# Shaping a nanobody against a DUF2236 domain-containing protein

Target, a DUF2236 domain-containing protein from Actinomycetes (possibly a single domain of it): MPEPVPPLLATALTEPPRPQRAFVWEPAGWRTEMHDLPEVQRMLDDLPARVDRGLIRQRVLDELDEGRILSAFVGAMVWGYGDRGYGPVRVRWVLTGVKQGAHTASVRGDVPGLLSDAVEVVRAKGAVEGFRFMANAGRLKYLASAFFTKWLYFASALDSPDDARAAPILDKQVHDWLDDHAGVTLDISRTHEYRRYLDVLTRWGDRFARTPVQVEQVIFSLASGRG

Starting nanobody, numbered sequentially along its chain: EVQLVESGGGLVQPGGSLRLSCAASDYDSSNLSYGWYRQAPGKGREFVAAIFRNGLTIYADSVKGRFTISRDNSKNTVYLQMNSLRAEDTAVYYCAAKDFLTGKYAYWGQGTQVTVSS

Folding the sequences together gives this model.
């Protein structure tokens, strides 16, 4: 049954889209944890002190165009963890596949390839198949759907930050907001639940001439105060 | 360290079919993802199709429904079945394999010529 648009969301969707509010990120932890990855270090050195979704999107796409998969991924994760200090360590776990000794362990030999395959899948087959890939054959230890949907979003927002074909993010804040304000409770680990999510965003967005990503961005802004 | 050799190219009339093969010489146990690319004279190399480690396939829009990528792991060989060929399919076709340490298509064959002409 179609879920109704929550009144708070409906009001926000009638307003012109607004850019994400920029935030300050802390480079030191990222530089420390990515110590053995010179191209990532260069990307980190190039980022300004304040970042937002649009700036990071462009950087990720530029890195992908140059074949620098790990730099693209780390850039997405800098945005994904925001100003939280534990992000670099968590991303190091993803890259190495271990928690204990992660700082000194090498990047796991299949991580760049699987991240690269996910980019190709989401671009060619869309958001749901990108999700299915990262939840199954392309699964990376310690990288759950709240963060791999961020990777899928940045990899697929090719024409604009609001690309109709881009994979919308489904993180904890968006999930909790939907549960609290729309009566939409999703198991964010399951592909068919992500399909349901995309269907809901599409139906709600259609009423306001908004793409699924635009709806997700408004929900994120309402949930977090950041956008 | 992976060597790729393409074969099966040739001259074919429009509407015809060809099957390209890509033999991999050093196929390690971790499975690789493979792609076919093509380059027409005076143009850049363009993507045609890919097959991933799990068998999922993707295609460029220009070849969907006409081309099929597949693999035979027992022969360490990747194939491109090309049907309903058109003049614009004329190109050198390259097989490529992804280096999972970098995420790039780093291993390339020397290519095989496909010519579609009346």

All structures and outcomes described here are computed predictions rather than experimental measurements.

## CDR3 and the acidic face of the target helix

What does Arg53→Thr + Lys98→Asp + Leu101→Val do to the starting nanobody? Its Arg53 forms a salt bridge with target Asp110, Lys98 pairs with target Asp117 and Glu120, and Leu101 bonds backbone to backbone with target Gly109. Computed binding goes down sharply, and no reliable pose emerges. Placing an aspartate beside the target's acids is a likely cause, though the three substitutions cannot be separated.

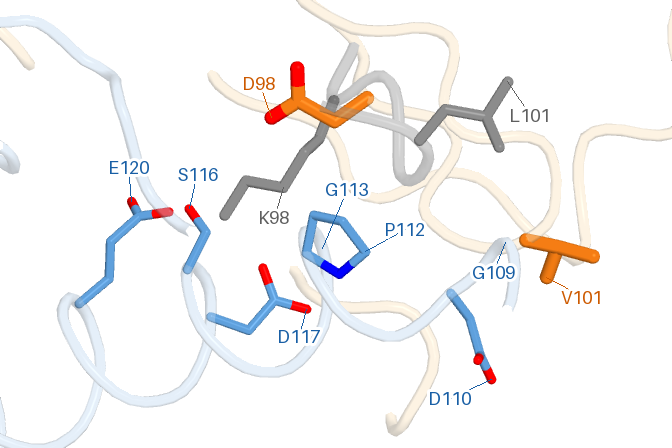
Lys98→Asp + Leu101→Val near target Gly109, Asp117 and Glu120, with old side chains gray, new ones orange and target residues blue. Throughout, dashed lines are the polar contacts of just the one model drawn; the text counts only contacts that most of the models share.

How about Leu101→Phe + Thr102→Phe + Tyr105→Arg? Leu101 rests on target Gly109, Thr102 grazes target Gly67, Ile69 and Pro112, and Tyr105 hydrogen-bonds to target Glu120. This mutant comes out far behind in the prediction and has no dependable placement. The new rings may crowd the loop, and the tyrosine's bond may be missed.

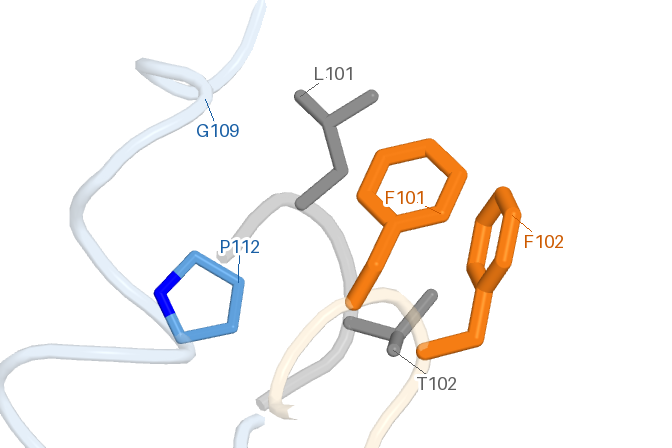
Leu101→Phe + Thr102→Phe beside target Gly109 and Pro112.

What follows from Phe52→Asn + Lys98→Ser + Phe100→Val? Phe52 lies against target Asp117, Glu120 and Val121, Lys98 bridges to those same acids, and Phe100 covers target Asp110, Gly113 and Leu114. Computed binding drops steeply. The pose is uncertain, plausibly because aromatic surface and a complementary charge disappear together.

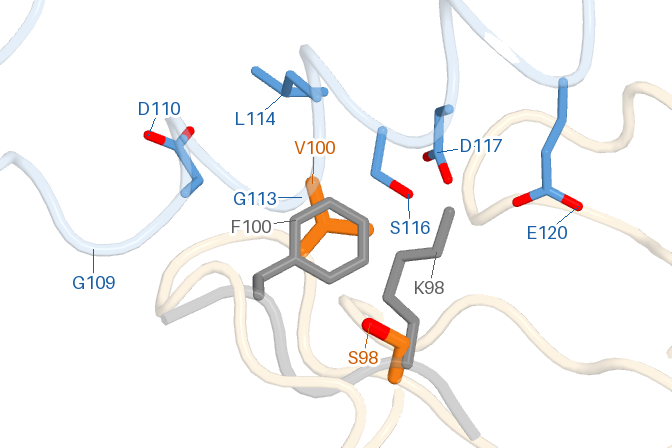
Phe100→Val + Lys98→Ser near target Gly113, Leu114, Asp117 and Glu120.

Where does Phe100→Tyr + Leu101→Ser + Thr102→Val lead? Phe100 and Leu101 make backbone hydrogen bonds to target Gly113 and Gly109 respectively, while Thr102 is only lightly engaged. The mutant comes out ahead in the prediction and becomes the incumbent, the design on which further substitutions are made.

Those backbone bonds survive, and Tyr100 adds a hydrogen bond to target Asp117, which binder Ser33 releases. Binder Lys64 also reaches the backbone of target Ala124. Adding a hydroxyl while keeping the ring may explain the gain, although Ser101 and Val102 could share the credit.

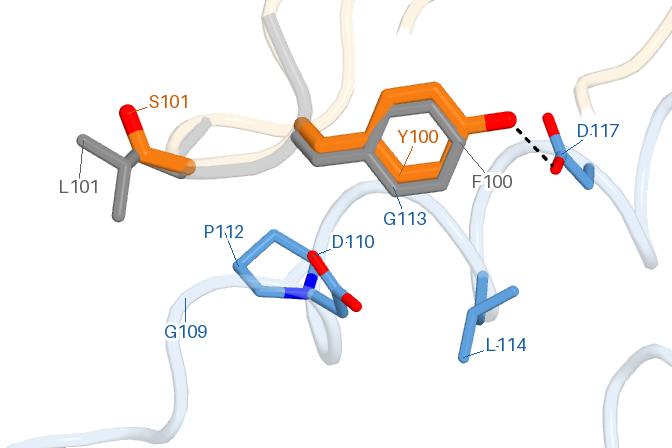
Phe100→Tyr + Leu101→Ser near target Gly109, Gly113 and Asp117.

How does this incumbent respond to Lys98→Arg + Tyr100→Ser + Lys104→Leu? Lys98 engages target Ser116, Asp117 and Glu120, Tyr100 also bonds to that aspartate, and Lys104 skims target Gly67. Computed binding goes down heavily. In a shifted pose, Arg98 keeps a salt bridge only to target Asp117, the Ser100 backbone bonds to target Ser116, and Leu104 has no lasting partner. Losing the ring's packing is a plausible cost.

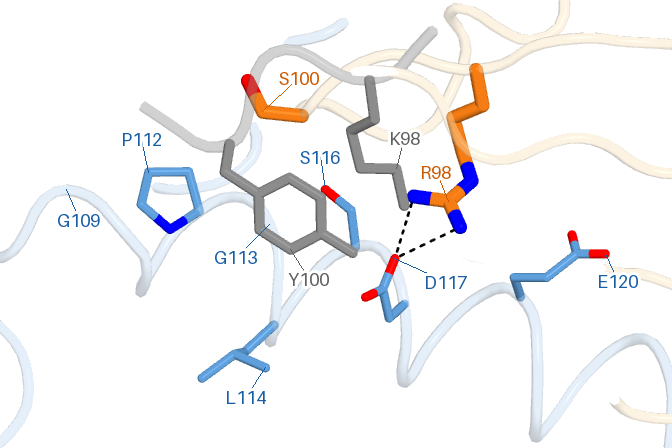
Tyr100→Ser + Lys98→Arg near target Gly113, Ser116, Asp117 and Glu120.

## CDR1 and CDR2 alongside CDR3

What happens with Ser33→Pro + Leu56→Thr + Tyr100→Ser? Ser33 brushes target Asp117, Leu56 brushes target Val121, Lys125 and Phe133, and Tyr100 lies along the target helix. The prediction puts the mutant far behind, without a settled pose. Removal of the ring is again a suspect, and proline could also distort CDR1.

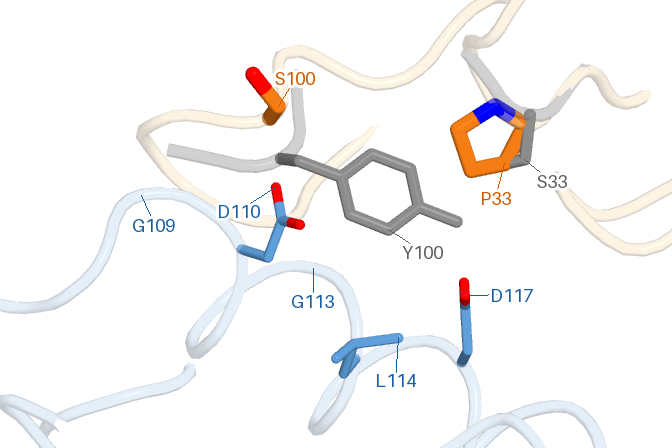
Tyr100→Ser + Ser33→Pro near target Gly113, Leu114 and Asp117.

Which way does Leu32→Tyr + Asn54→Lys + Lys98→Arg move the design? Leu32 has no consistent partner, Asn54 leans on target Ala137, and Lys98 holds the acidic pair. Computed binding falls a long way. Arg98 still bridges to both acids, while Tyr32 and Lys54 make no stable contact, and binder Phe52 trades target Glu120 for Phe133. Disturbed CDR2 packing may contribute, but the contacts hardly explain so large a loss.

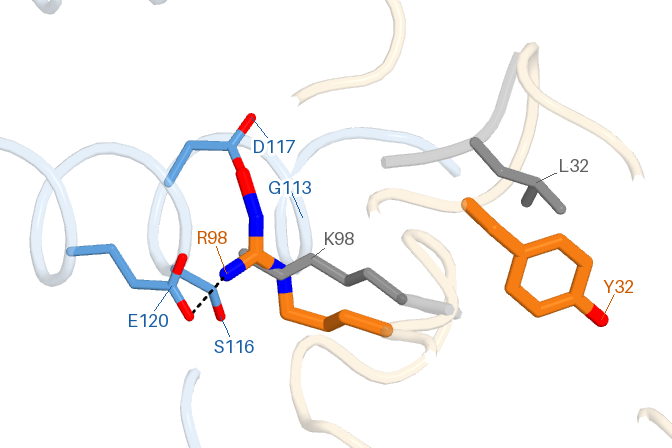
Lys98→Arg + Leu32→Tyr with target Ser116, Asp117 and Glu120.

And Phe52→Tyr + Ile58→Trp + Tyr100→Asn? Phe52 and Tyr100 both meet target Asp117, while Ile58 sits against target Glu120, Ala124 and Lys125. This combination lands far behind in the prediction, with its placement unresolved. Added bulk in CDR2, the missing ring at position 100, or both could be responsible.

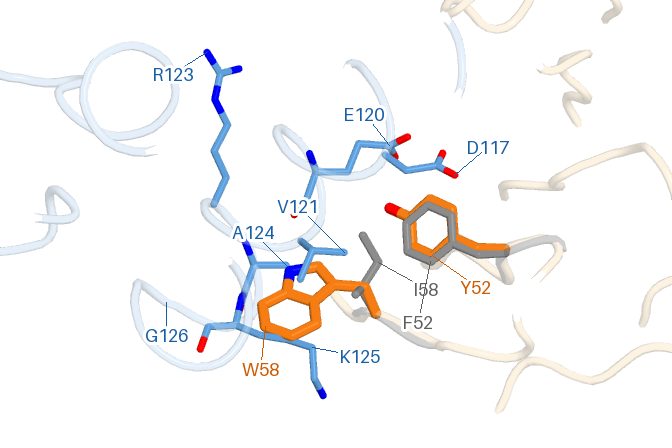
Ile58→Trp + Phe52→Tyr near target Glu120, Val121, Ala124 and Lys125.

## The CDR3 turn near target Ser116

What comes of Leu56→Asn + Lys98→Arg + Gly103→Ala? Leu56 touches the target only lightly, whereas Lys98 and the Gly103 backbone both hydrogen-bond to target Ser116. Computed binding is essentially unchanged, so the incumbent stays.

Arg98 pairs with target Asp117 and Glu120, Ala103 meets target Val119, and Asn56 remains peripheral. The pose shifts, bringing binder Phe47 onto target Ala124, and binder Tyr59 and Asp61 to target Lys125. Binder Asn54 and Ile58 give up packing, so gains and losses may cancel.

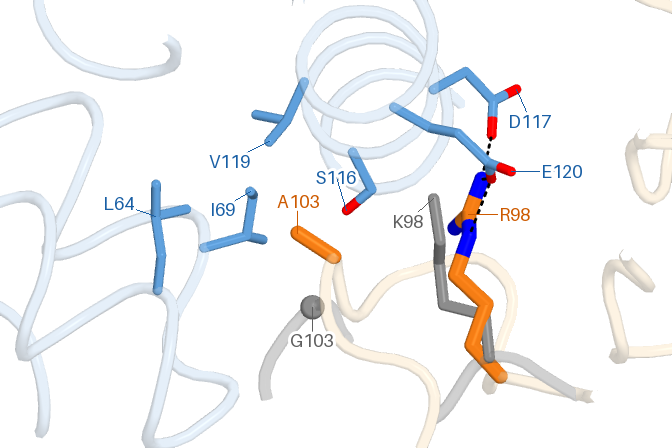
Lys98→Arg + Gly103→Ala near target Ser116, Asp117, Val119 and Glu120.

How does Lys98→Arg + Gly103→Pro + Ala106→Arg compare with the incumbent? Lys98 and Gly103 start with the same bonds to target Ser116, and Ala106 has no regular partner. Computed binding goes up, and this mutant takes over as the incumbent.

Pro103 nestles against target Ile69, Ser116 and Val119, Arg106 hydrogen-bonds to the backbone of target Asp65, and Arg98 bridges to the acidic pair. The pose shifts as in the previous mutant, so that movement alone is unlikely to explain the gain. Proline may fill a nonpolar patch while stiffening the turn, and Arg106 may add an anchor, but neither is tested alone.

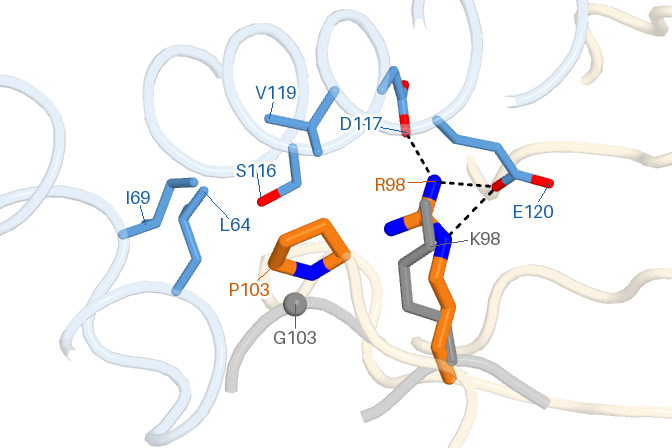
Lys98→Arg + Gly103→Pro near target Ile69, Ser116, Val119 and Glu120.

## CDR2 and the aromatic contacts along the helix

What does the new incumbent make of Asn54→Phe + Val102→Ala + Tyr105→Ser? Asn54 now grazes target Leu114, Val102 touches target Gly67 and bonds through its backbone to target Ser116, and Tyr105 holds target Glu120. In the prediction, the mutant trails far behind and finds no convincing pose. Trimming the CDR3 side chains probably removes useful contacts, and Phe54 may fit poorly.

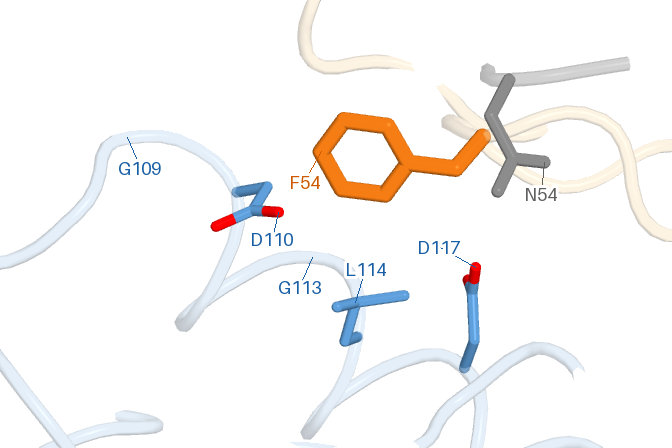
Asn54→Phe near target Asp110, Leu114 and Asp117.

What is the effect of Phe52→Lys + Asn54→Tyr + Arg106→Lys? Phe52 covers target Asp117, Glu120 and Val121, Asn54 is marginal, and Arg106 reaches target Asp65. Computed binding goes down sharply, leaving no trustworthy contacts to inspect. Although lysine complements acids, position 52 may need a flat packing surface more than a charge.

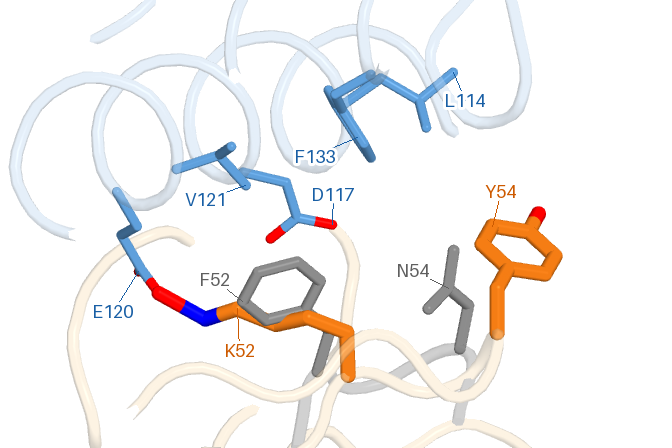
Phe52→Lys + Asn54→Tyr near target Asp117, Glu120, Val121 and Phe133.

How does Phe52→Tyr + Ile58→Leu + Tyr100→Phe fare? Phe52 and Ile58 share target Val121, and Tyr100 now rests on target Gly113. Conservative as these substitutions are, the mutant comes out far behind in the prediction, with no clear pose. Since the starting design accommodates Phe100, a tight fit around CDR2 is one possible explanation, though the shifted pose may have different needs.

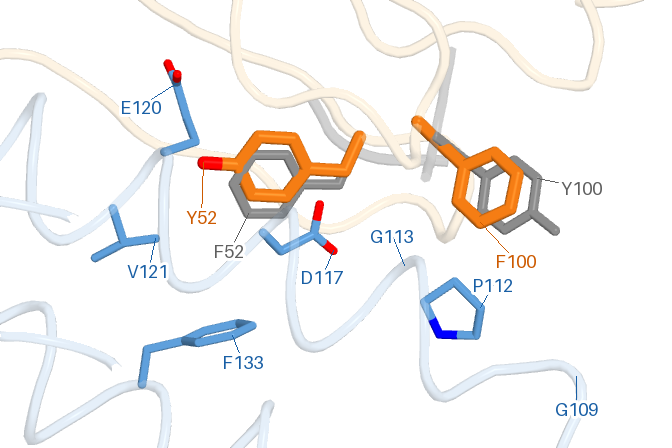
Phe52→Tyr + Tyr100→Phe near target Gly113, Asp117 and Val121.

What about Phe52→Trp + Tyr59→Ala + Tyr100→Phe? Phe52 and Tyr100 lie against the target helix, and the Tyr59 backbone bonds to target Lys125. A large fall in computed binding follows, and the complex is poorly defined. Tryptophan may be too big for the site. Alanine can still make a backbone bond, but might support the surrounding structure less well.

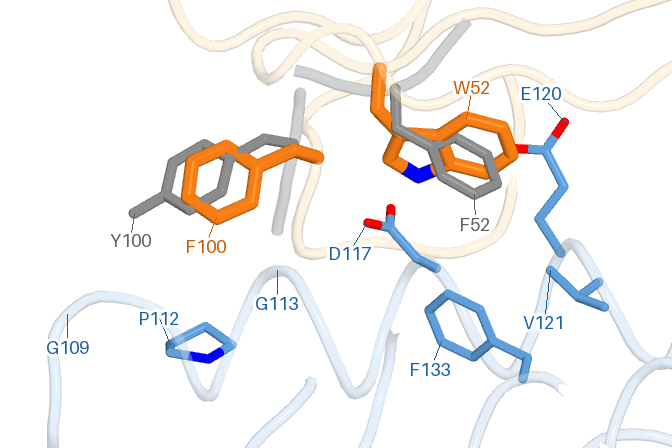
Phe52→Trp + Tyr100→Phe near target Gly113, Val121 and Phe133.

Where does Ser33→His + Phe52→Asn + Tyr100→Thr stand? Ser33 just reaches target Asp117, Phe52 presses on that same residue, and Tyr100 covers target Gly113. It ends up far behind the incumbent in the prediction and cannot be placed reliably. Small polar side chains probably fail to replace the broad surfaces of the rings.

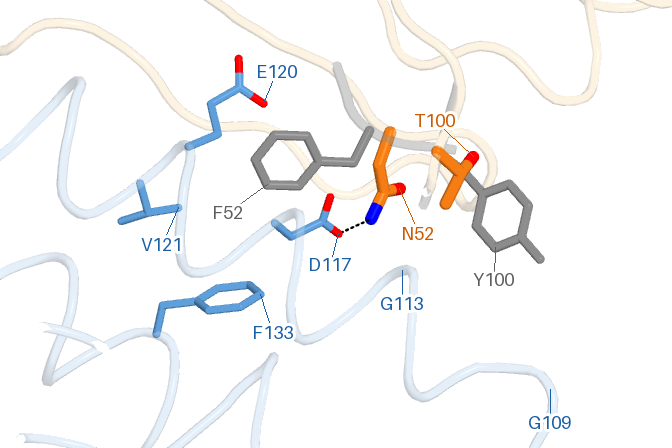
Phe52→Asn + Tyr100→Thr near target Gly113, Asp117 and Val121.

## CDR3 between target Asp65 and Glu120

What results from Arg98→Lys + Tyr100→Val + Arg106→Tyr? Arg98 holds the acidic pair, Tyr100 meets target Gly113, and Arg106 bonds to the backbone of target Asp65. Computed binding goes down steeply, with no credible pose. Lysine serves at position 98 in earlier incumbents, so suspicion falls more on the other two substitutions.

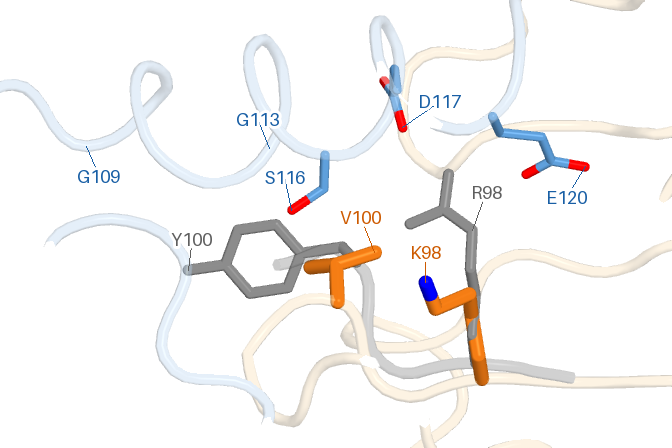
Tyr100→Val + Arg98→Lys near target Gly113, Asp117 and Glu120.

How does Ile58→Thr + Pro103→Lys + Tyr105→Val turn out? Ile58 touches target Val121, Pro103 fits against target Ile69, Ser116 and Val119, and Tyr105 bonds to target Glu120. The prediction leaves this mutant far behind, its placement in doubt. A long, charged lysine may suit the proline's site poorly, and valine cannot supply the tyrosine's hydrogen bond.

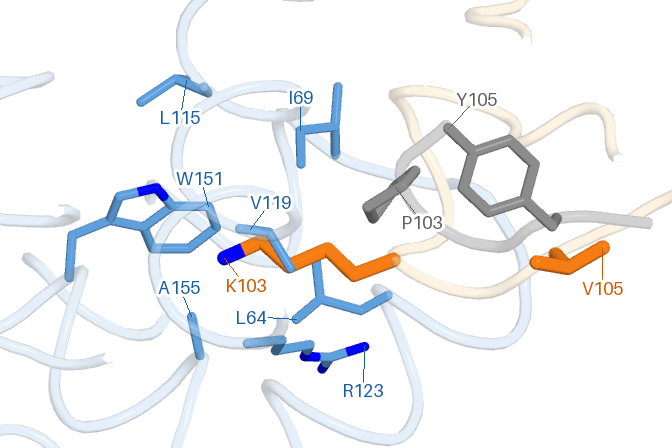
Pro103→Lys + Tyr105→Val near target Leu64, Ile69, Val119 and Arg123.

## The whole interface

The best design carries Phe100→Tyr + Leu101→Ser + Thr102→Val together with Lys98→Arg + Gly103→Pro + Ala106→Arg, and it comes out far ahead of the starting nanobody in the prediction.

Its sequence: EVQLVESGGGLVQPGGSLRLSCAASDYDSSNLSYGWYRQAPGKGREFVAAIFRNGLTIYADSVKGRFTISRDNSKNTVYLQMNSLRAEDTAVYYCAARDYSVPKYRYWGQGTQVTVSS

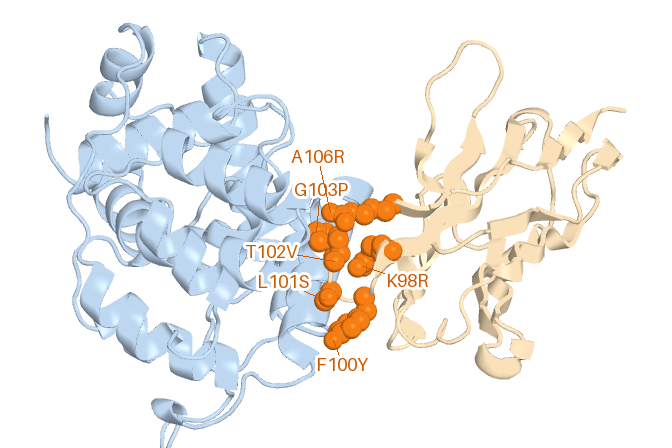
The final complex, with the target pale blue, the binder pale orange and side chains that differ from the start as orange spheres.

The predictions favor a binder that meets target Asp117 and Glu120 with a positive charge flanked by aromatic rings. Binder position 98 supplies the charge, as arginine in the best design, while Phe52 and Tyr100 lie along the helix and Tyr105 hydrogen-bonds to target Glu120.

Around this core, they favor a compact CDR3 turn, with the Ser101 and Val102 backbones bonding to target Ser116, Pro103 against target Ile69 and Val119, and the long Arg106 reaching the backbone of target Asp65. Binder Phe47, Leu56 and Ile58 add nonpolar packing, and binder Asp61 and the Tyr59 backbone hold target Lys125.

The predictions disfavor mutants that replace Phe52, even with another ring, or that remove the positive charge at 98 or the ring at 100 or 105. Because substitutions always arrive in groups, these preferences are inferred from combinations, with the most repeated support for keeping phenylalanine at binder position 52 and an aromatic side chain at 100.